The starting design is a 73-residue helical minibinder set against a META domain-containing protein from Chitinophagaceae. Its structures and binding outcomes, like those of every variant here, are computer predictions rather than measurements.

Target: MRLLRTMLLATLACGVLCTYSVDAFAQKKKKKKERTHAELENTHWSLFEMNGEPVVTPADSKEVYIKLVDKKSKLEGYTGCNLITGNYDLGKETIEFSAATTERFCTDMSTEKYVMTALNDANRYVLNGFHLMLYKDTYLLAVFEAKYYEE

Starting design: DEEAEREIRALYERLARFIERQAATEEEREILLSVLEELAEKYIALGDPLGFKLAAKRAIAELLREFQRRRAQ

The two are predicted to dock like this:
Amino acid sequence: MRLLRTMLLATLACGVLCTYSVDAFAQKKKKKKERTHAELENTHWSLFEMNGEPVVTPADSKEVYIKLVDKKSKLEGYTGCNLITGNYDLGKETIEFSAATTERFCTDMSTEKYVMTALNDANRYVLNGFHLMLYKDTYLLAVFEAKYYEE
Amino acid sequence: DEEAEREIRALYERLARFIERQAATEEEREILLSVLEELAEKYIALGDPLGFKLAAKRAIAELLREFQRRRAQ
Repeated sequence: MRLLRTMLLATLACGVLCTYSVDAFAQKKKKKKERTHAELENTHWSLFEMNGEPVVTPADSKEVYIKLVDKKSKLEGYTGCNLITGNYDLGKETIEFSAATTERFCTDMSTEKYVMTALNDANRYVLNGFHLMLYKDTYLLAVFEAKYYEE
Repeated sequence: DEEAEREIRALYERLARFIERQAATEEEREILLSVLEELAEKYIALGDPLGFKLAAKRAIAELLREFQRRRAQ
């Protein structure tokens, strides 16, 4: 009785773990695109965490993201409420954003404030595999994750 | 490394509390905590707290999104 429930939970956990592990994620991406890391530019950077917690985008909502388009160094994205527009300026290991938003009002503006503060304050970036970290000096401002959409 | 393990255990406890708030059922909670525990053990052995942070938060977010999707059907 306890062994059957344990086996059922273990089966579900094993299947989910294989699906959501870093190794399983890399294998799924490699199967279709054969990527081992993300490029800074021309990548869809989805907001990965906020306030030390995972960001979970509701099924009926658009992901919060930024994208650095290398043509004319354009910044584009979505704050969870407003569209992001602007430009970025890359140095050797540095980055600076000039970002603005559209002016919609939403009942929860906390995510927009978080993202726009990070873009405003950032002066350095680090790429680690499929993650982008924005920093002000040694202070971590935000973490994004590369997303690749098929078709 | 003892500092890496301490950091991973602190992250584990914080993410476990997040799971307690977010899981809609006991079964969902048990799945999420089992995955978190296995990832913690793996990354403690590797001495890699950043790897744990990225892997755990990704797994939790994807699992919660999948659970939400299934409930909406």

Binder helices 1 and 3 make most of the contacts. Leu15, Phe18 and Ile60 gather around the target's loop residue Pro54, while Leu54, Lys57 and Arg58 rest on the target's strand residue Phe48. Salt bridges join the binder to target Glu49, Glu53 and Glu145. Each step alters the best design so far, called the incumbent.

## Step 1: position 58

For Arg58 to Met, the predicted outcome is a loss of affinity. The arginine lies against target Phe48 and pairs with Glu145, whereas the variant has no reliable placement. Methionine is long but uncharged, so the missing salt bridge is a plausible cause.

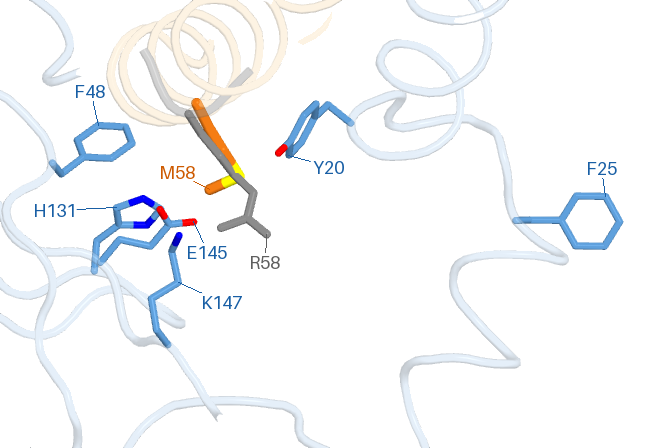
Arg58 to Met near target Phe48 and Glu145, with the old side chain gray, the new one orange and target residues blue. These views use one predicted model apiece and draw its polar contacts as dashes; the discussion ignores those that don't recur across predictions.

## Step 2: positions 54 and 59

The variant with Leu54 to Ala and Ala59 to Val is predicted to bind far less strongly than the incumbent. Leu54 covers target Phe48 and His131, and Ala59 meets target Tyr20; the variant cannot be placed with confidence. Shrinking the leucine probably removes useful hydrophobic contact, although either change could be responsible.

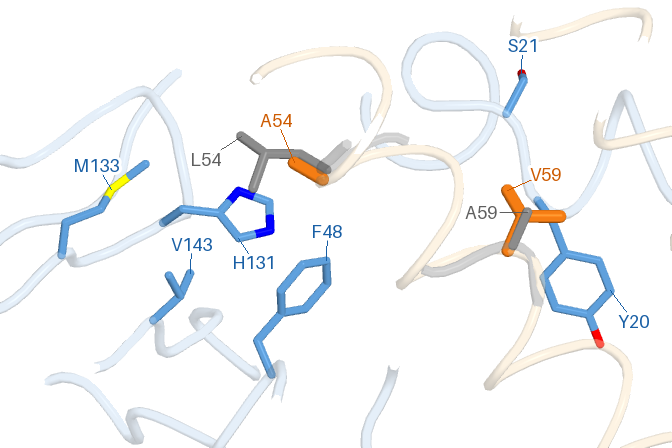
Leu54 to Ala and Ala59 to Val, overlaid on the earlier pose near target Tyr20, Phe48 and His131.

## Step 3: position 31

Ile31 to Val leaves predicted binding about where it was. Neither side chain at this helix 2 position keeps a hold on the target, and valine preserves the branched, hydrophobic character.

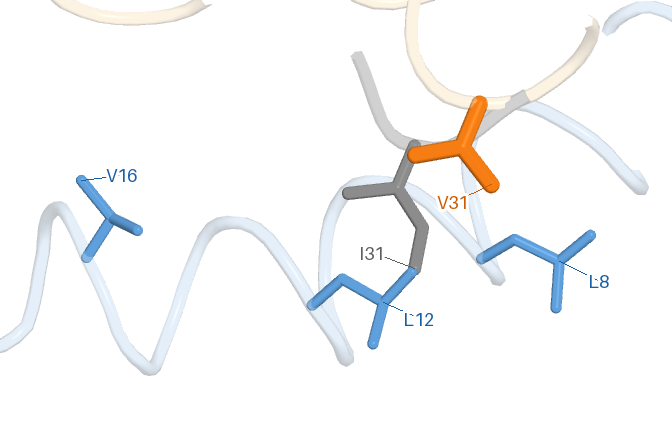
Ile31 to Val near target Leu8, Leu12 and Val16.

## Step 4: position 31

For Ile31 to Glu, the prediction is reduced affinity. The binding arrangement becomes uncertain, though there is no steady contact to lose. Since valine is tolerated, a charge may be unsuited to the local packing.

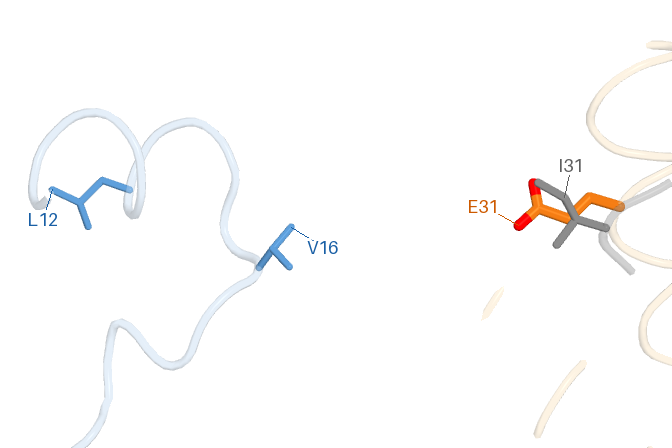
Ile31 to Glu near target Leu12 and Val16.

## Step 5: position 21

The Arg21 to Gln variant is expected to bind less strongly than the incumbent. From helix 1, arginine forms a salt bridge with target Glu53. Neutral glutamine cannot supply that charge, which may explain why no dependable pose emerges.

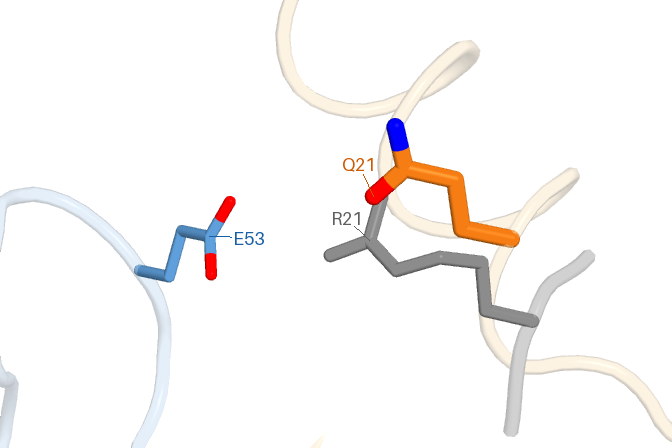
Arg21 to Gln beside target Glu53.

## Step 6: position 55

Ala55 to Glu shifts predicted binding favorably. On helix 3, the alanine only grazes target Tyr20, and the glutamate has no lasting target contact, so the contacts do not explain the gain. This variant becomes the incumbent.

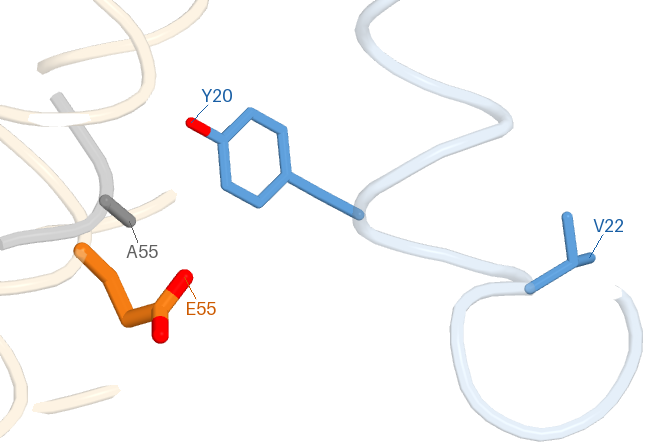
Ala55 to Glu near target Tyr20 and Val22.

## Step 7: positions 27 and 66

For Glu27 to Lys with Glu66 to Trp, the computed affinity is essentially unchanged. The binder shifts on the target, but neither position, on helices 2 and 3 respectively, engages it consistently before or after. The incumbent stays.

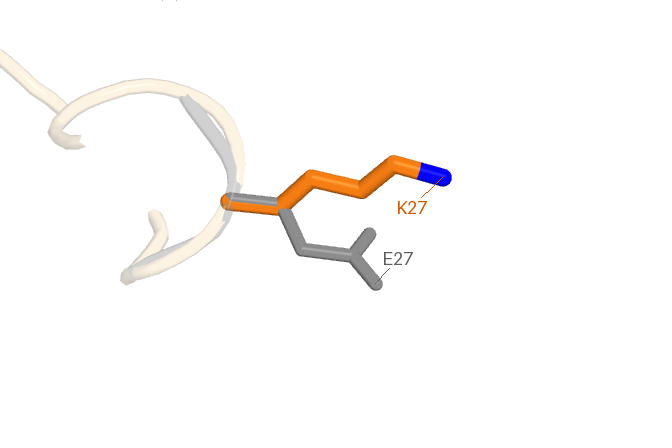
Glu27 to Lys, with the old binder overlaid on the new pose and no target residue close enough to draw.

## Step 8: positions 18 and 60

The variant carrying Phe18 to Ile and Ile60 to Val is predicted to bind much more weakly than the incumbent. Both original residues press on target Pro54, and Phe18 also meets target Glu53. The variant has no convincing placement. Two smaller side chains may fit the proline too loosely, but their effects cannot be separated.

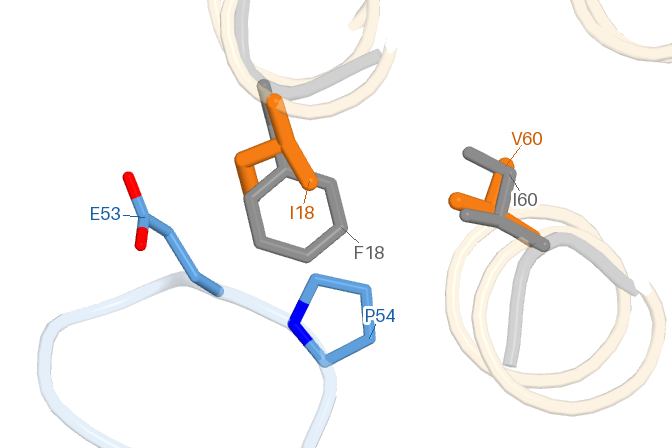
Phe18 to Ile and Ile60 to Val, overlaid on the earlier pose beside target Glu53 and Pro54.

## Step 9: positions 14 and 68

Arg14 to Leu and Gln68 to Val together shift predicted binding sharply for the worse. In the incumbent, Arg14 hydrogen-bonds to the backbone of target Asn51, while Gln68 brushes target Val56 and Pro58. The variant's pose is unresolved. Leucine cannot replace that hydrogen bond, but valine, which favors helices poorly, may also contribute.

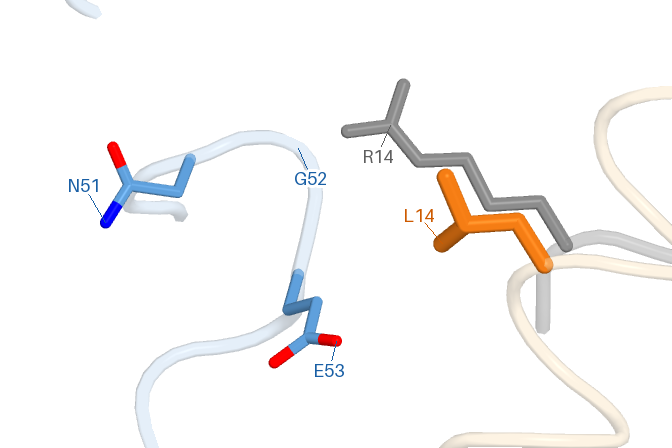
Arg14 to Leu near target Asn51, Gly52 and Glu53.

## Step 10: position 59

For Ala59 to Ser, no real change in affinity is predicted. In this incumbent, Ala59 has no persistent target contact, and serine's hydroxyl finds none either. Alanine is retained.

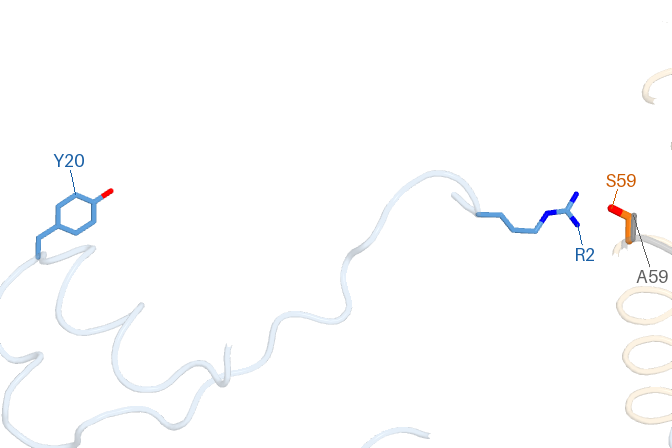
Ala59 to Ser near target Arg2 and Tyr20.

## Step 11: position 27

The Glu27 to Trp variant is modelled as binding less strongly than the incumbent. Neither residue holds the target, yet elsewhere Lys53 loses its salt bridge to target Glu49, Leu54 leaves target Met133, and Arg58 leaves target Phe48. The effect appears indirect, and its route is unclear.

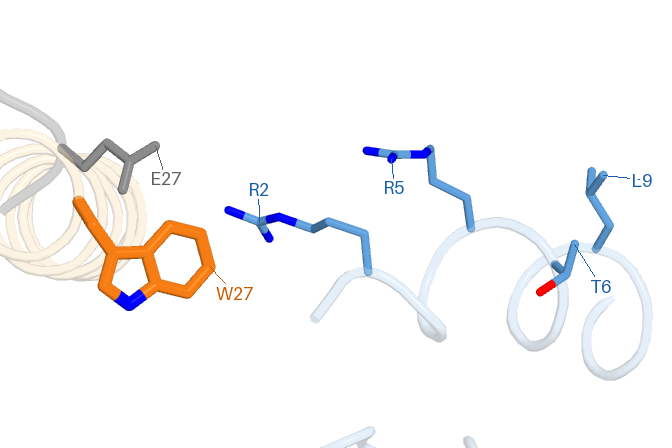
Glu27 to Trp near target Arg2, Arg5, Thr6 and Leu9.

## Step 12: position 58

Arg58 to Lys leaves computed binding roughly level. Here arginine packs against target Phe48 and Glu145, whereas lysine makes only a salt bridge to Glu145. Lys53's bridge to target Glu49 and Leu54's contact with target Met133 lapse. Taken with the methionine result, this suggests that positive charge matters more than exact shape. Arginine stays.

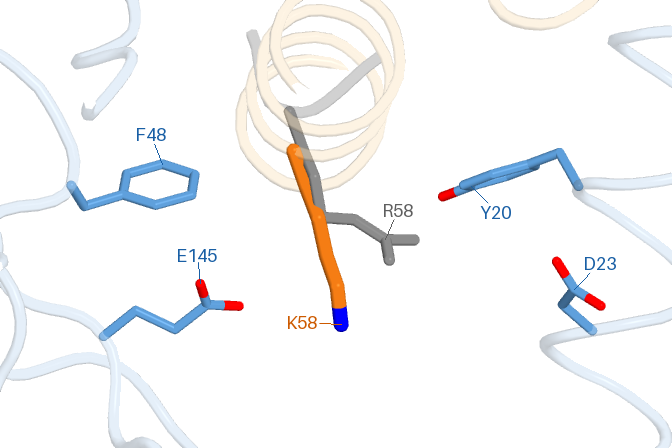
Arg58 to Lys near target Phe48 and Glu145.

## Step 13: position 59

For Ala59 to Ile, predicted affinity is about the same. The larger side chain gains no stable contact, and the two interactions lost elsewhere in step 12 disappear again. Alanine remains, but the tolerance of isoleucine points toward Leu54 to Ala as the trouble in step 2, albeit in a different incumbent.

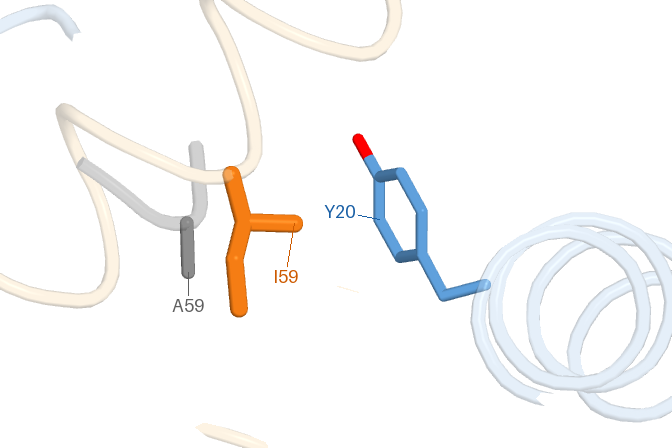
Ala59 to Ile near target Tyr20.

## Step 14: position 57

The Lys57 to Met variant is predicted to bind more strongly than the incumbent. Lysine touches target Phe48 and Pro54, pairs with Glu49 and hydrogen-bonds to the Gly52 backbone. Methionine gives up those polar bonds but nestles against target Phe48, Glu49, Glu53 and Pro54, while binder Leu54 loses target Met133. A flexible nonpolar chain may suit this spot because burying it costs less than stripping water from a charge. Met57 is carried forward.

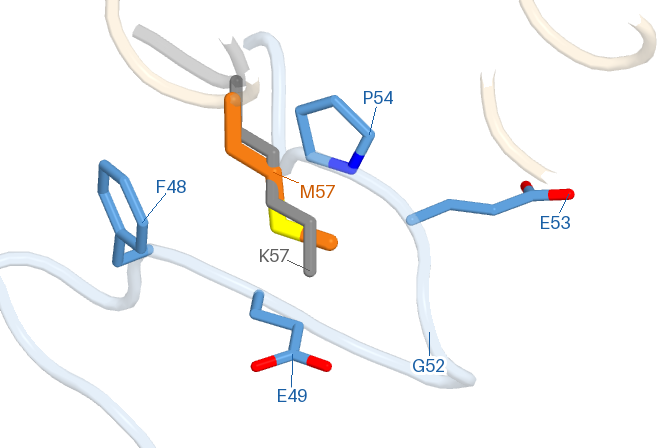
Lys57 to Met among target Phe48, Glu49, Gly52, Glu53 and Pro54.

## Step 15: positions 54 and 65

Leu54 to Phe with Arg65 to Ile moves predicted binding in a favorable direction. Phenylalanine keeps leucine's partners, target Phe48 and His131, and offers them an aromatic face. On helix 3, Arg65 sits near the like-charged target Lys147, whereas isoleucine rests on target Val56 and Thr57. Better ring packing, relieved repulsion and the new loop contact could each help. Both changes enter the incumbent.

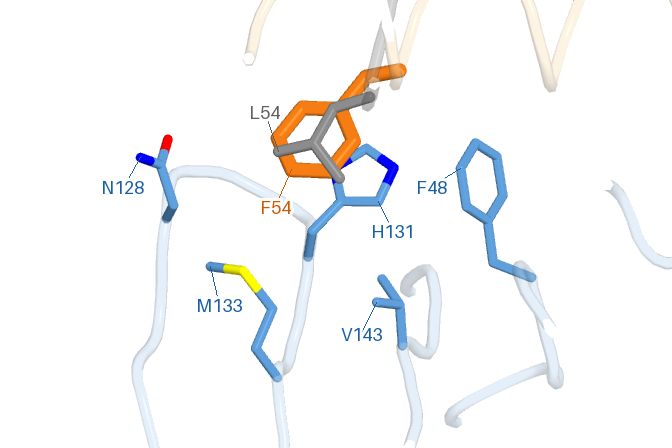
Leu54 to Phe near target Phe48, His131 and Met133.

## Step 16: positions 54 and 57

For Phe54 to Tyr with Met57 to Gln, the prediction is a large loss of affinity. The binder adopts another pose: Tyr54 has no regular partner, and Gln57 only skims target Thr138 and Tyr139. Both changes add polarity where the incumbent covers target Phe48, which may disfavor burial, though neither is tested alone.

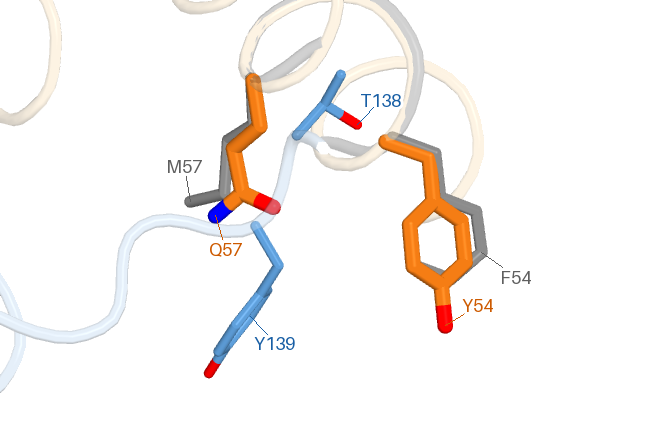
Phe54 to Tyr and Met57 to Gln near target Thr138 and Tyr139, with the old binder overlaid on the new pose.

## Step 17: positions 53 and 57

The variant with Lys53 to Glu and Met57 to Asn is expected to bind far less strongly than the incumbent. Lys53's salt bridge to target Glu49 is gone, and in the altered pose Glu53 of the binder has no steady partner, while Asn57 scarcely reaches target Thr138. Charge repulsion and the loss of methionine's packing are both plausible causes.

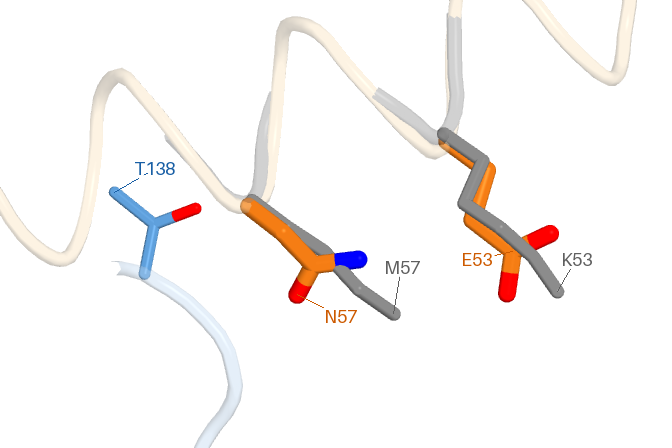
Lys53 to Glu and Met57 to Asn near target Thr138, with the old binder overlaid on the new pose.

## The resulting design

The best design is that of step 15, combining Leu54 to Phe, Ala55 to Glu, Lys57 to Met and Arg65 to Ile. It is predicted to bind far better than the start, with a confidently modelled interface.

Final design: DEEAEREIRALYERLARFIERQAATEEEREILLSVLEELAEKYIALGDPLGFKFEAMRAIAELLIEFQRRRAQ

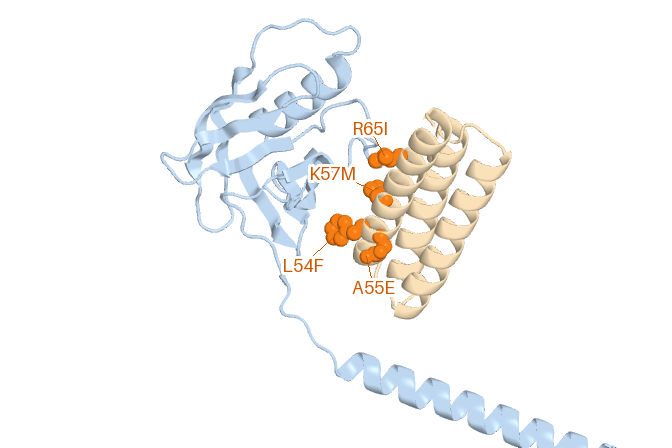
The whole final complex, with the target pale blue, the binder pale orange and the changed side chains as orange spheres.

## What the target wants

The predictions favor nonpolar cover over target Phe48 and the loop from Pro54 to Thr57. Binder position 57 suits methionine, and position 54 a large hydrophobe such as phenylalanine. Leu15, Phe18 and Ile60 enclose target Pro54, while Leu64 and Ile65 extend the cover to target Val56.

Around this center, the predictions favor positive side chains facing target glutamates: Arg21 for Glu53, Lys53 for Glu49, and arginine or lysine at 58 for Glu145. Binder Arg14 adds a backbone hydrogen bond, finally to target Gly52. Glutamate is preferred over alanine at binder position 55 for reasons that remain unclear, and position 59 is permissive.

The changes to avoid, by these predictions, are neutralizing binder position 21 or 58 and placing glutamate at 31 or tryptophan at 27. On the evidence of paired changes only, it also seems unwise to shrink the central hydrophobes, add neutral polar groups at 54 or 57, reverse the charge at 53, or give up Arg14.